Biochemist: The target is an RNA 2',3'-cyclic phosphodiesterase from Methylothermaceae, with this sequence: MSAEANKPSKNRLFFALWPDEAVIEAVERMRGELGLDQGRPVPQENLHITLLFLGDVPDETLDDLKALADRLALASCEIVLDRLEHWVRPAVLCLTASEVPEPVAELVNQLKRGVRKLGFKPEKRPFRPHLTLARKVRRRVGERQIEPVRWPVRDFVLVKSDRDDQGSRYTILGRWPRSREAVP

The starting design is a 71-residue minibinder: DLIEEMKKMSPEELEEFFSGEFDQEDFFEFAGDILEEFEELYKSGKVTKEQYGKVADAIDRAFEAQYGSLR

Predicted complex (target, then binder):
């Protein structure tokens, strides 16, 4: 029997922060200087910080998730990714933040409460933001402080994850706040 | 070589290996990578059906113990 991770899934979903071009460029500079010689790099179009992973979500629940997100607010803030960490057990090389901005922490809490009312059992562990640079990183990489990557946070997204023989593919299904005023 | 080490693990050792402090997304991605590797080895005759099944079962048990069904 295949594990949940290998099942065909029509709606493997998560909420996330998605980087703008400036953040992508900063991460790419840092990765270039790192020179990693192992693992499977996360493609730049797939870089993100997960806020809440939902797993397999039935089609009929999608509108409920979007309605939940419609009701949530997100004050502008900034995440500062300032450490390179190697999480050996999941074999992930990632960037992490020494501090979590309160608006992001509160958004995650509101998302957890909202999805619980929809019948989900959200992740119990405290929110620990990270941006995965590469997977299958099985040889130890030294952890260290890095030149900070500053990530302006203005919105969050609902994302569908699909897996094929080339890795994960992500489709943004929605972005919030929807009523955000245009920036001049 | 992680895959060679996993071939030698008991069902209990494998379940413990996948039982840890993964967040749910990292669990899915890590377990998926492992299963894809074992599936390819099975297709090429380098692991047995029993070896592949042992790993898949351990992943399923670890997932259910830690996360349960979401809906």

What is the site like?

Structural biologist: It is mostly strands and loops, with target H48, T50, F53 and H130 among many arginines and lysines. The binder meets it mainly through its acidic third helix. All structures and outcomes here are computed, and none has been checked by experiment.

Biochemist: What do D26S and A31Q do?

Structural biologist: Binder D26 hydrogen-bonds to target H130 and forms a salt bridge with R135, while A31 has no lasting contact. The pair is expected to hurt. S26 loses both interactions and only grazes target W87 and P90, and Q31 stays unengaged, so the missing carboxylate is the likely cause. The starting design remains the parent sequence.

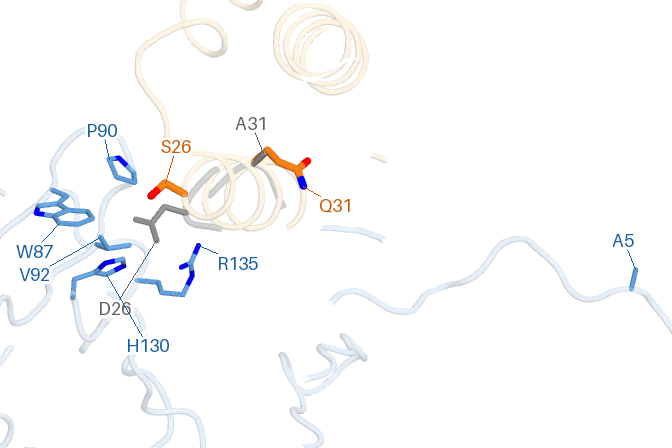
D26S and A31Q, with old side chains gray, new ones orange, and target residues including H130 and R135 blue. Each close-up shows one of several predicted models, with close polar atoms joined by dashes; only those that persist from model to model count as bonds in the text.

Biochemist: And F28Y with D60S?

Structural biologist: Binder F28 rests against target R12 and F53, and D60 makes no regular contact. The calculation is about indifferent, so neither edit is kept. Y28 has the same partners and S60 finds none, suggesting that either ring suits position 28.

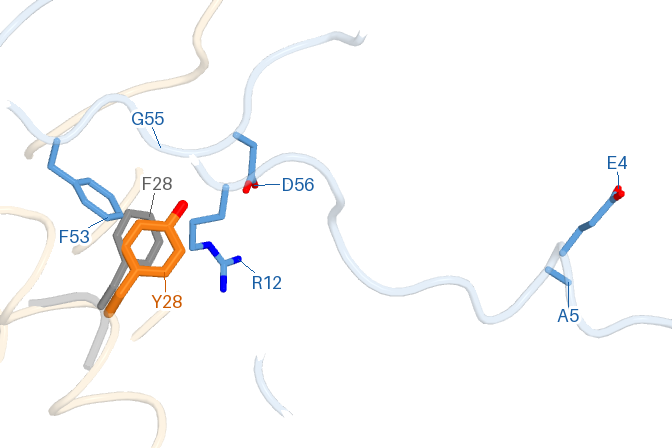
F28Y with target R12 and F53.

Biochemist: What about A31W and G32E?

Structural biologist: Binder A31 is unengaged, and G32 just brushes target R163. This mutant is disfavored and dropped. E32 forms salt bridges with target R12 and R163, W31 finds no partner, and binder E37 loses its bridge to target K136. These contacts don't clearly explain the result, but added salt bridges evidently don't guarantee a better prediction.

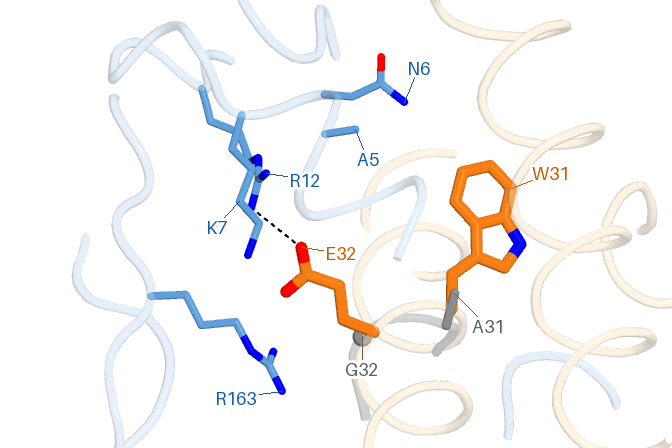
G32E and A31W with target R12 and R163.

Biochemist: How do F28Y, G32Q and L70M fare?

Structural biologist: Binder F28 lies on target R12 and F53, G32 skims R163, and L70 leans on K121. The combination is expected to help and becomes the parent sequence. Y28 keeps its packing and hydrogen-bonds to R12, Q32 settles against R163, and M70 moves onto target G119 and F120. Each may add some fit, though none can be credited separately.

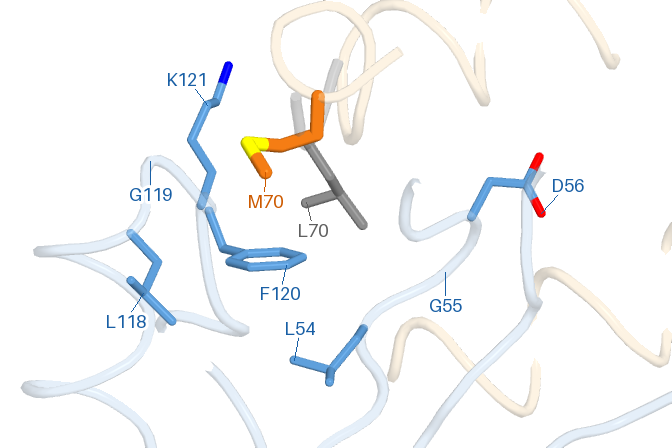
L70M with target G119, F120 and K121.

Biochemist: From there, what about E25D and Q32W?

Structural biologist: Binder E25 hydrogen-bonds to target H48 and T50 and lies against T50 and F53, while Q32 contacts R163. The calculation strongly disfavors this mutant, so the parent sequence stands. D25 keeps the hydrogen bonds but loses the packing, probably because it is one carbon shorter. W32 still meets R163, but its bulk may contribute. Binder F30 and E37 also lose target A91 and K136, respectively.

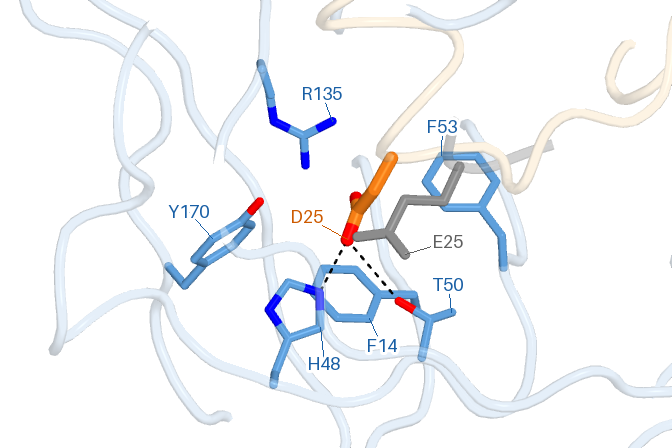
E25D with target H48, T50 and F53.

Biochemist: What happens with D26P and Y67R?

Structural biologist: Binder D26 holds target H130 and R135, and Y67 has no persistent partner. These edits are expected to hurt badly and are discarded. P26 sits against target W87 and P90 instead, and R67 only grazes D56 and K121. As with serine, the polar interactions disappear, and proline may also strain the helix.

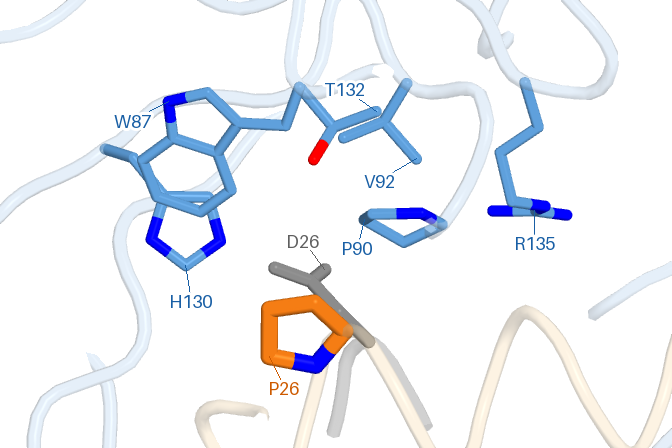
D26P with target W87, P90, H130 and R135.

Biochemist: And F22Y, D33L and E36L together?

Structural biologist: Binder F22 covers target R89 and P90 and makes a backbone hydrogen bond to R125. D33 pairs with target R40 and R163 and touches K136, and E36 also pairs with R163. The mutant is heavily disfavored and set aside. It cannot be placed reliably on the target, so its contacts are unknown. Leucines cannot replace those salt bridges, which is a plausible cause, although F22Y may share the blame.

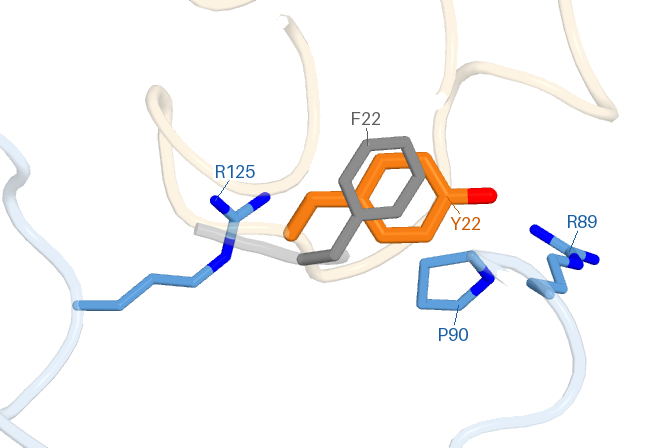
F22Y with target R89, P90 and R125.

Biochemist: What do Q24L and E25Y do?

Structural biologist: Binder Q24 touches target F53 and has a backbone hydrogen bond to E123, while E25 engages H48, T50 and F53. The pair is expected to hurt greatly and is not kept. L24 preserves the old contacts. Y25 lies against target F14, H48, F53 and Y170, but hydrogen-bonds to Y170 instead of H48 and T50. Its ring may be too large to place a polar group near T50.

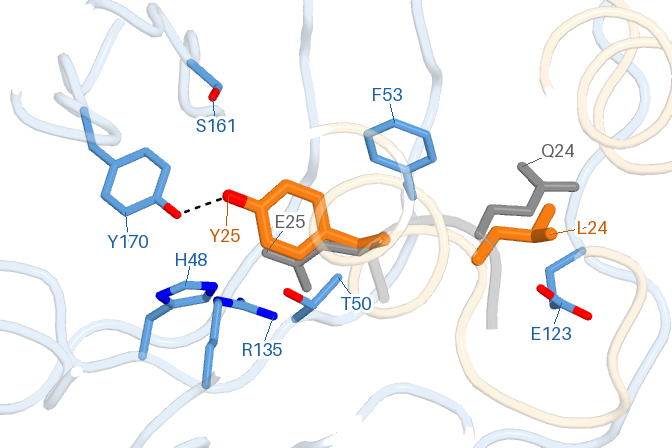
E25Y and Q24L with target H48, T50, F53, E123 and Y170.

Biochemist: How about E21Q, F22Q and F30R?

Structural biologist: Binder E21 only skims target R89 and R125. F22 contacts R89, P90 and R125, and F30 rests on P90 and A91. The calculation strongly disfavors the mutant, leaving the parent sequence unchanged. No trustworthy arrangement of the complex emerges. Perhaps losing both rings leaves nothing nonpolar to cover P90, while the added arginine faces an already positive site.

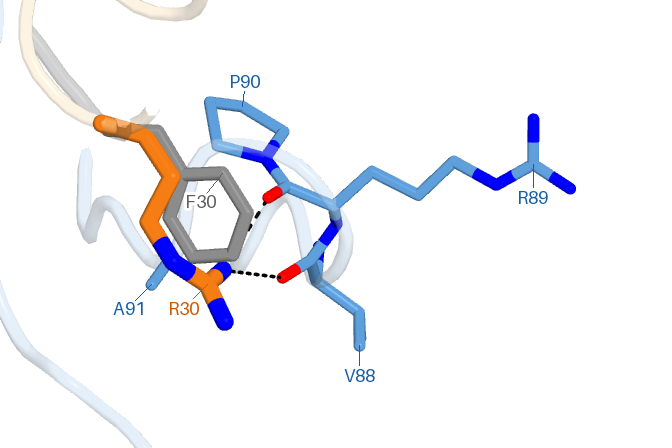
F30R with target R89, P90 and A91.

Biochemist: What comes of F17Y and E25H?

Structural biologist: Binder F17 lies against target R89 and makes a backbone hydrogen bond to it. E25 bonds to target H48 and T50 and reaches F53. This mutant is favored and becomes the parent sequence. H25 keeps the T50 hydrogen bond and nestles against target F14, T50 and F53. Y17 stays on R89, while the backbone bond passes to binder E16. Histidine's compact, polar ring plausibly supplies packing and hydrogen bonding together, though its effect isn't isolated.

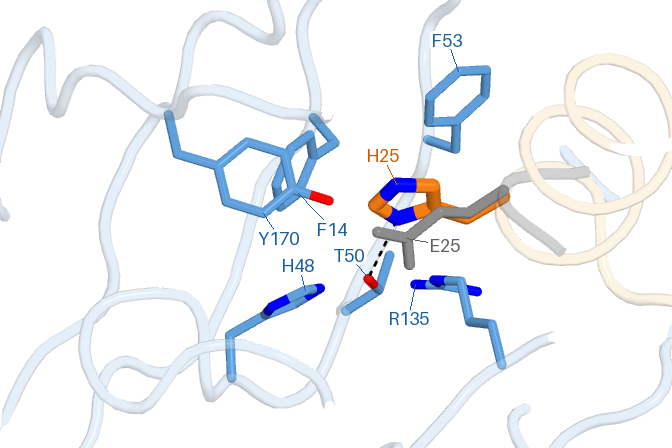
E25H with target F14, H48, T50 and F53.

Biochemist: And H25F with Y28Q?

Structural biologist: Binder H25 hydrogen-bonds to target T50, Y28 does so to R12, and both touch F53. The edits are expected to hurt severely and are dropped. F25 contacts target F14, H48 and F53, but its side chain cannot hydrogen-bond. Q28 keeps only F53. Losing T50, R12 or both could account for the result.

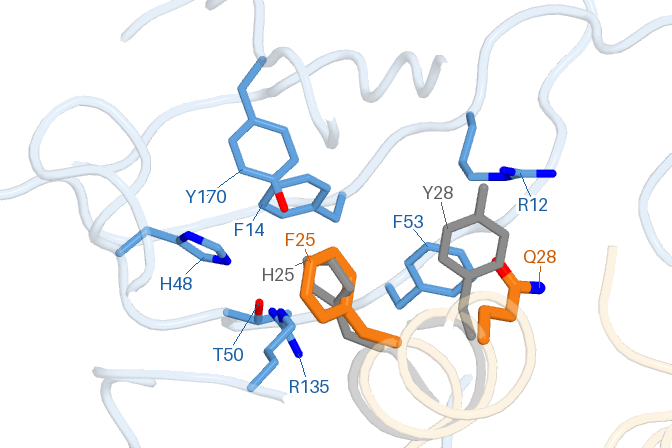
H25F and Y28Q with target R12, F14, T50 and F53.

Biochemist: What about I3E and Q24N?

Structural biologist: Binder I3 lightly touches target R138, and Q24 has its F53 contact and backbone bond to E123. The calculation disfavors the pair, so the parent sequence stays. E3 gains a salt bridge to R138, but binder L2 loses its contact there. N24 rests on E123 without the backbone bond or F53. The shorter amide may lack reach, though contacts also shift elsewhere.

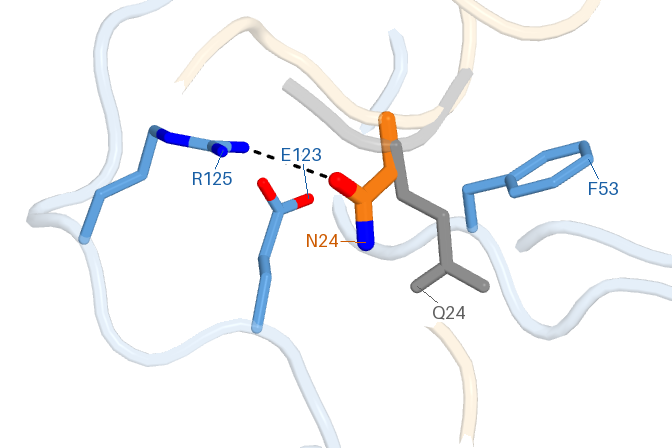
Q24N with target F53, E123 and R125.

Biochemist: How do E16W and H25V fare?

Structural biologist: Binder E16 makes a backbone hydrogen bond to target R89, and H25 sits among F14, T50 and F53. This mutant is strongly disfavored and discarded. W16 keeps its bond and adds packing against R89. V25 retains its neighbors but loses the T50 hydrogen bond, again suggesting that nonpolar contact is not enough there.

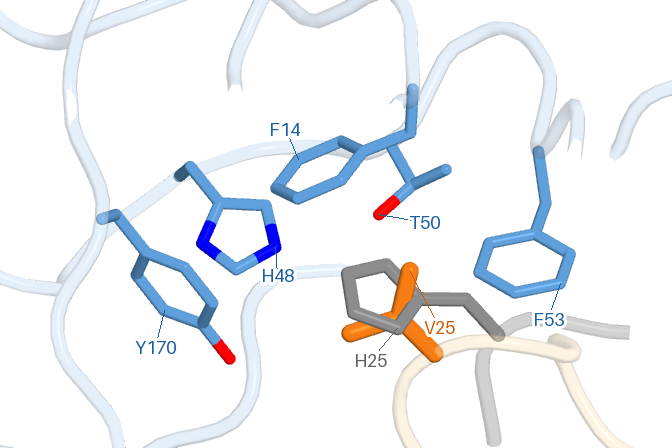
H25V with target F14, T50 and F53.

Biochemist: What happens with E21I and F22D?

Structural biologist: Binder E21 scarcely reaches target R125, while F22 covers R89 and P90 and has a backbone bond to R125. The pair is expected to help and is carried forward. I21 takes over R89 and P90, and D22 keeps the backbone bond while adding packing and a salt bridge with R125. The edits seem complementary, one inheriting the nonpolar role and the other supplying charge. A possible cost is that binder D23 now lies near target E123, which is also negative.

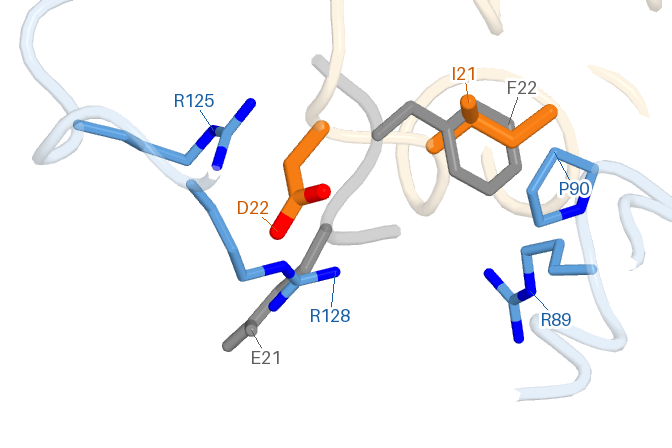
F22D and E21I with target R89, P90 and R125.

Biochemist: And Q24L with R71E?

Structural biologist: Binder Q24 lies against target F53 and E123, with a backbone bond to the latter, and R71 has no stable partner. Little change is expected, and the parent sequence is retained. L24 reproduces those contacts, E71 merely brushes target K121, and binder M70 loses target F120. The amide at position 24 appears dispensable.

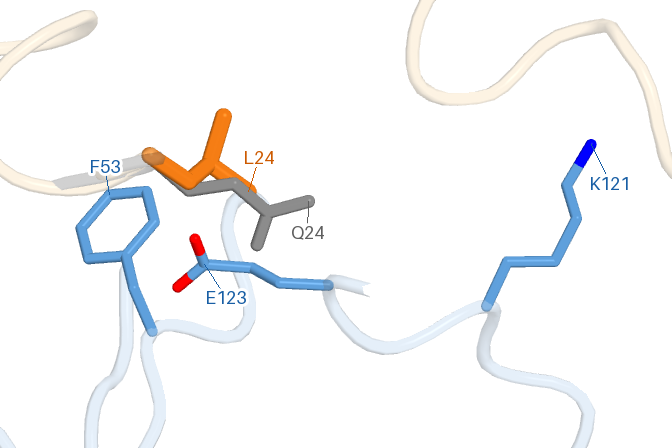
Q24L with target F53, K121 and E123.

Biochemist: Which design comes out best overall?

Structural biologist: The one carrying F17Y, E21I, F22D, E25H, F28Y, G32Q and L70M. It is strongly favored over the start, and its interface is predicted with confidence. Its sequence is: DLIEEMKKMSPEELEEYFSGIDDQHDFYEFAQDILEEFEELYKSGKVTKEQYGKVADAIDRAFEAQYGSMR

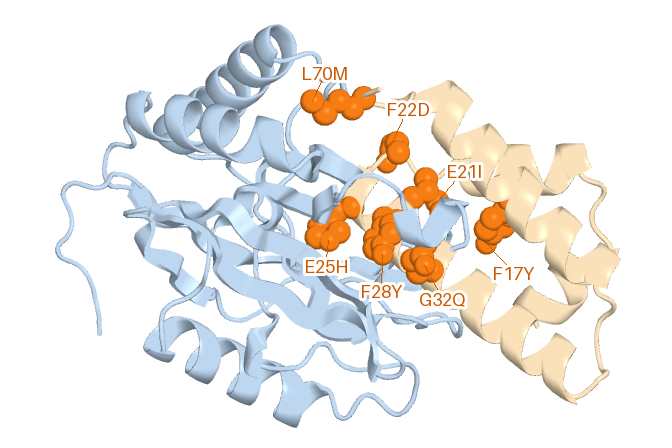
The whole final complex, with the target pale blue, the binder pale orange and side chains that differ from the start as orange spheres.

Biochemist: So what does this target want from a binder?

Structural biologist: The edits come in groups, so individual preferences are inferred. The predictions favor an acidic helix, with binder D26 meeting target H130 and R135, and binder E29, D33, E36 and E37 pairing with the basic patch of R40, K136, R138 and R163. At binder position 25 they favor a side chain that both hydrogen-bonds to target T50 and lies against F53, as histidine and glutamate do. Nearby, they favor an aromatic ring at 28 for target R12 and F53, and accept glutamine or leucine at 24.

They also favor nonpolar cover for target P90, here from binder I21 and F30, with an aspartate at 22 for target R125 once that cover is in place. Binder Y17, Q32 and M70 add supporting contacts.

The calculation disfavors mutants that remove the acid at 26 or those at 33 and 36, shorten 24, strip the nonpolar cover from target P90, or give position 25 only one of its two roles. Extra bulk or a new salt bridge alone is no assurance of better predicted binding.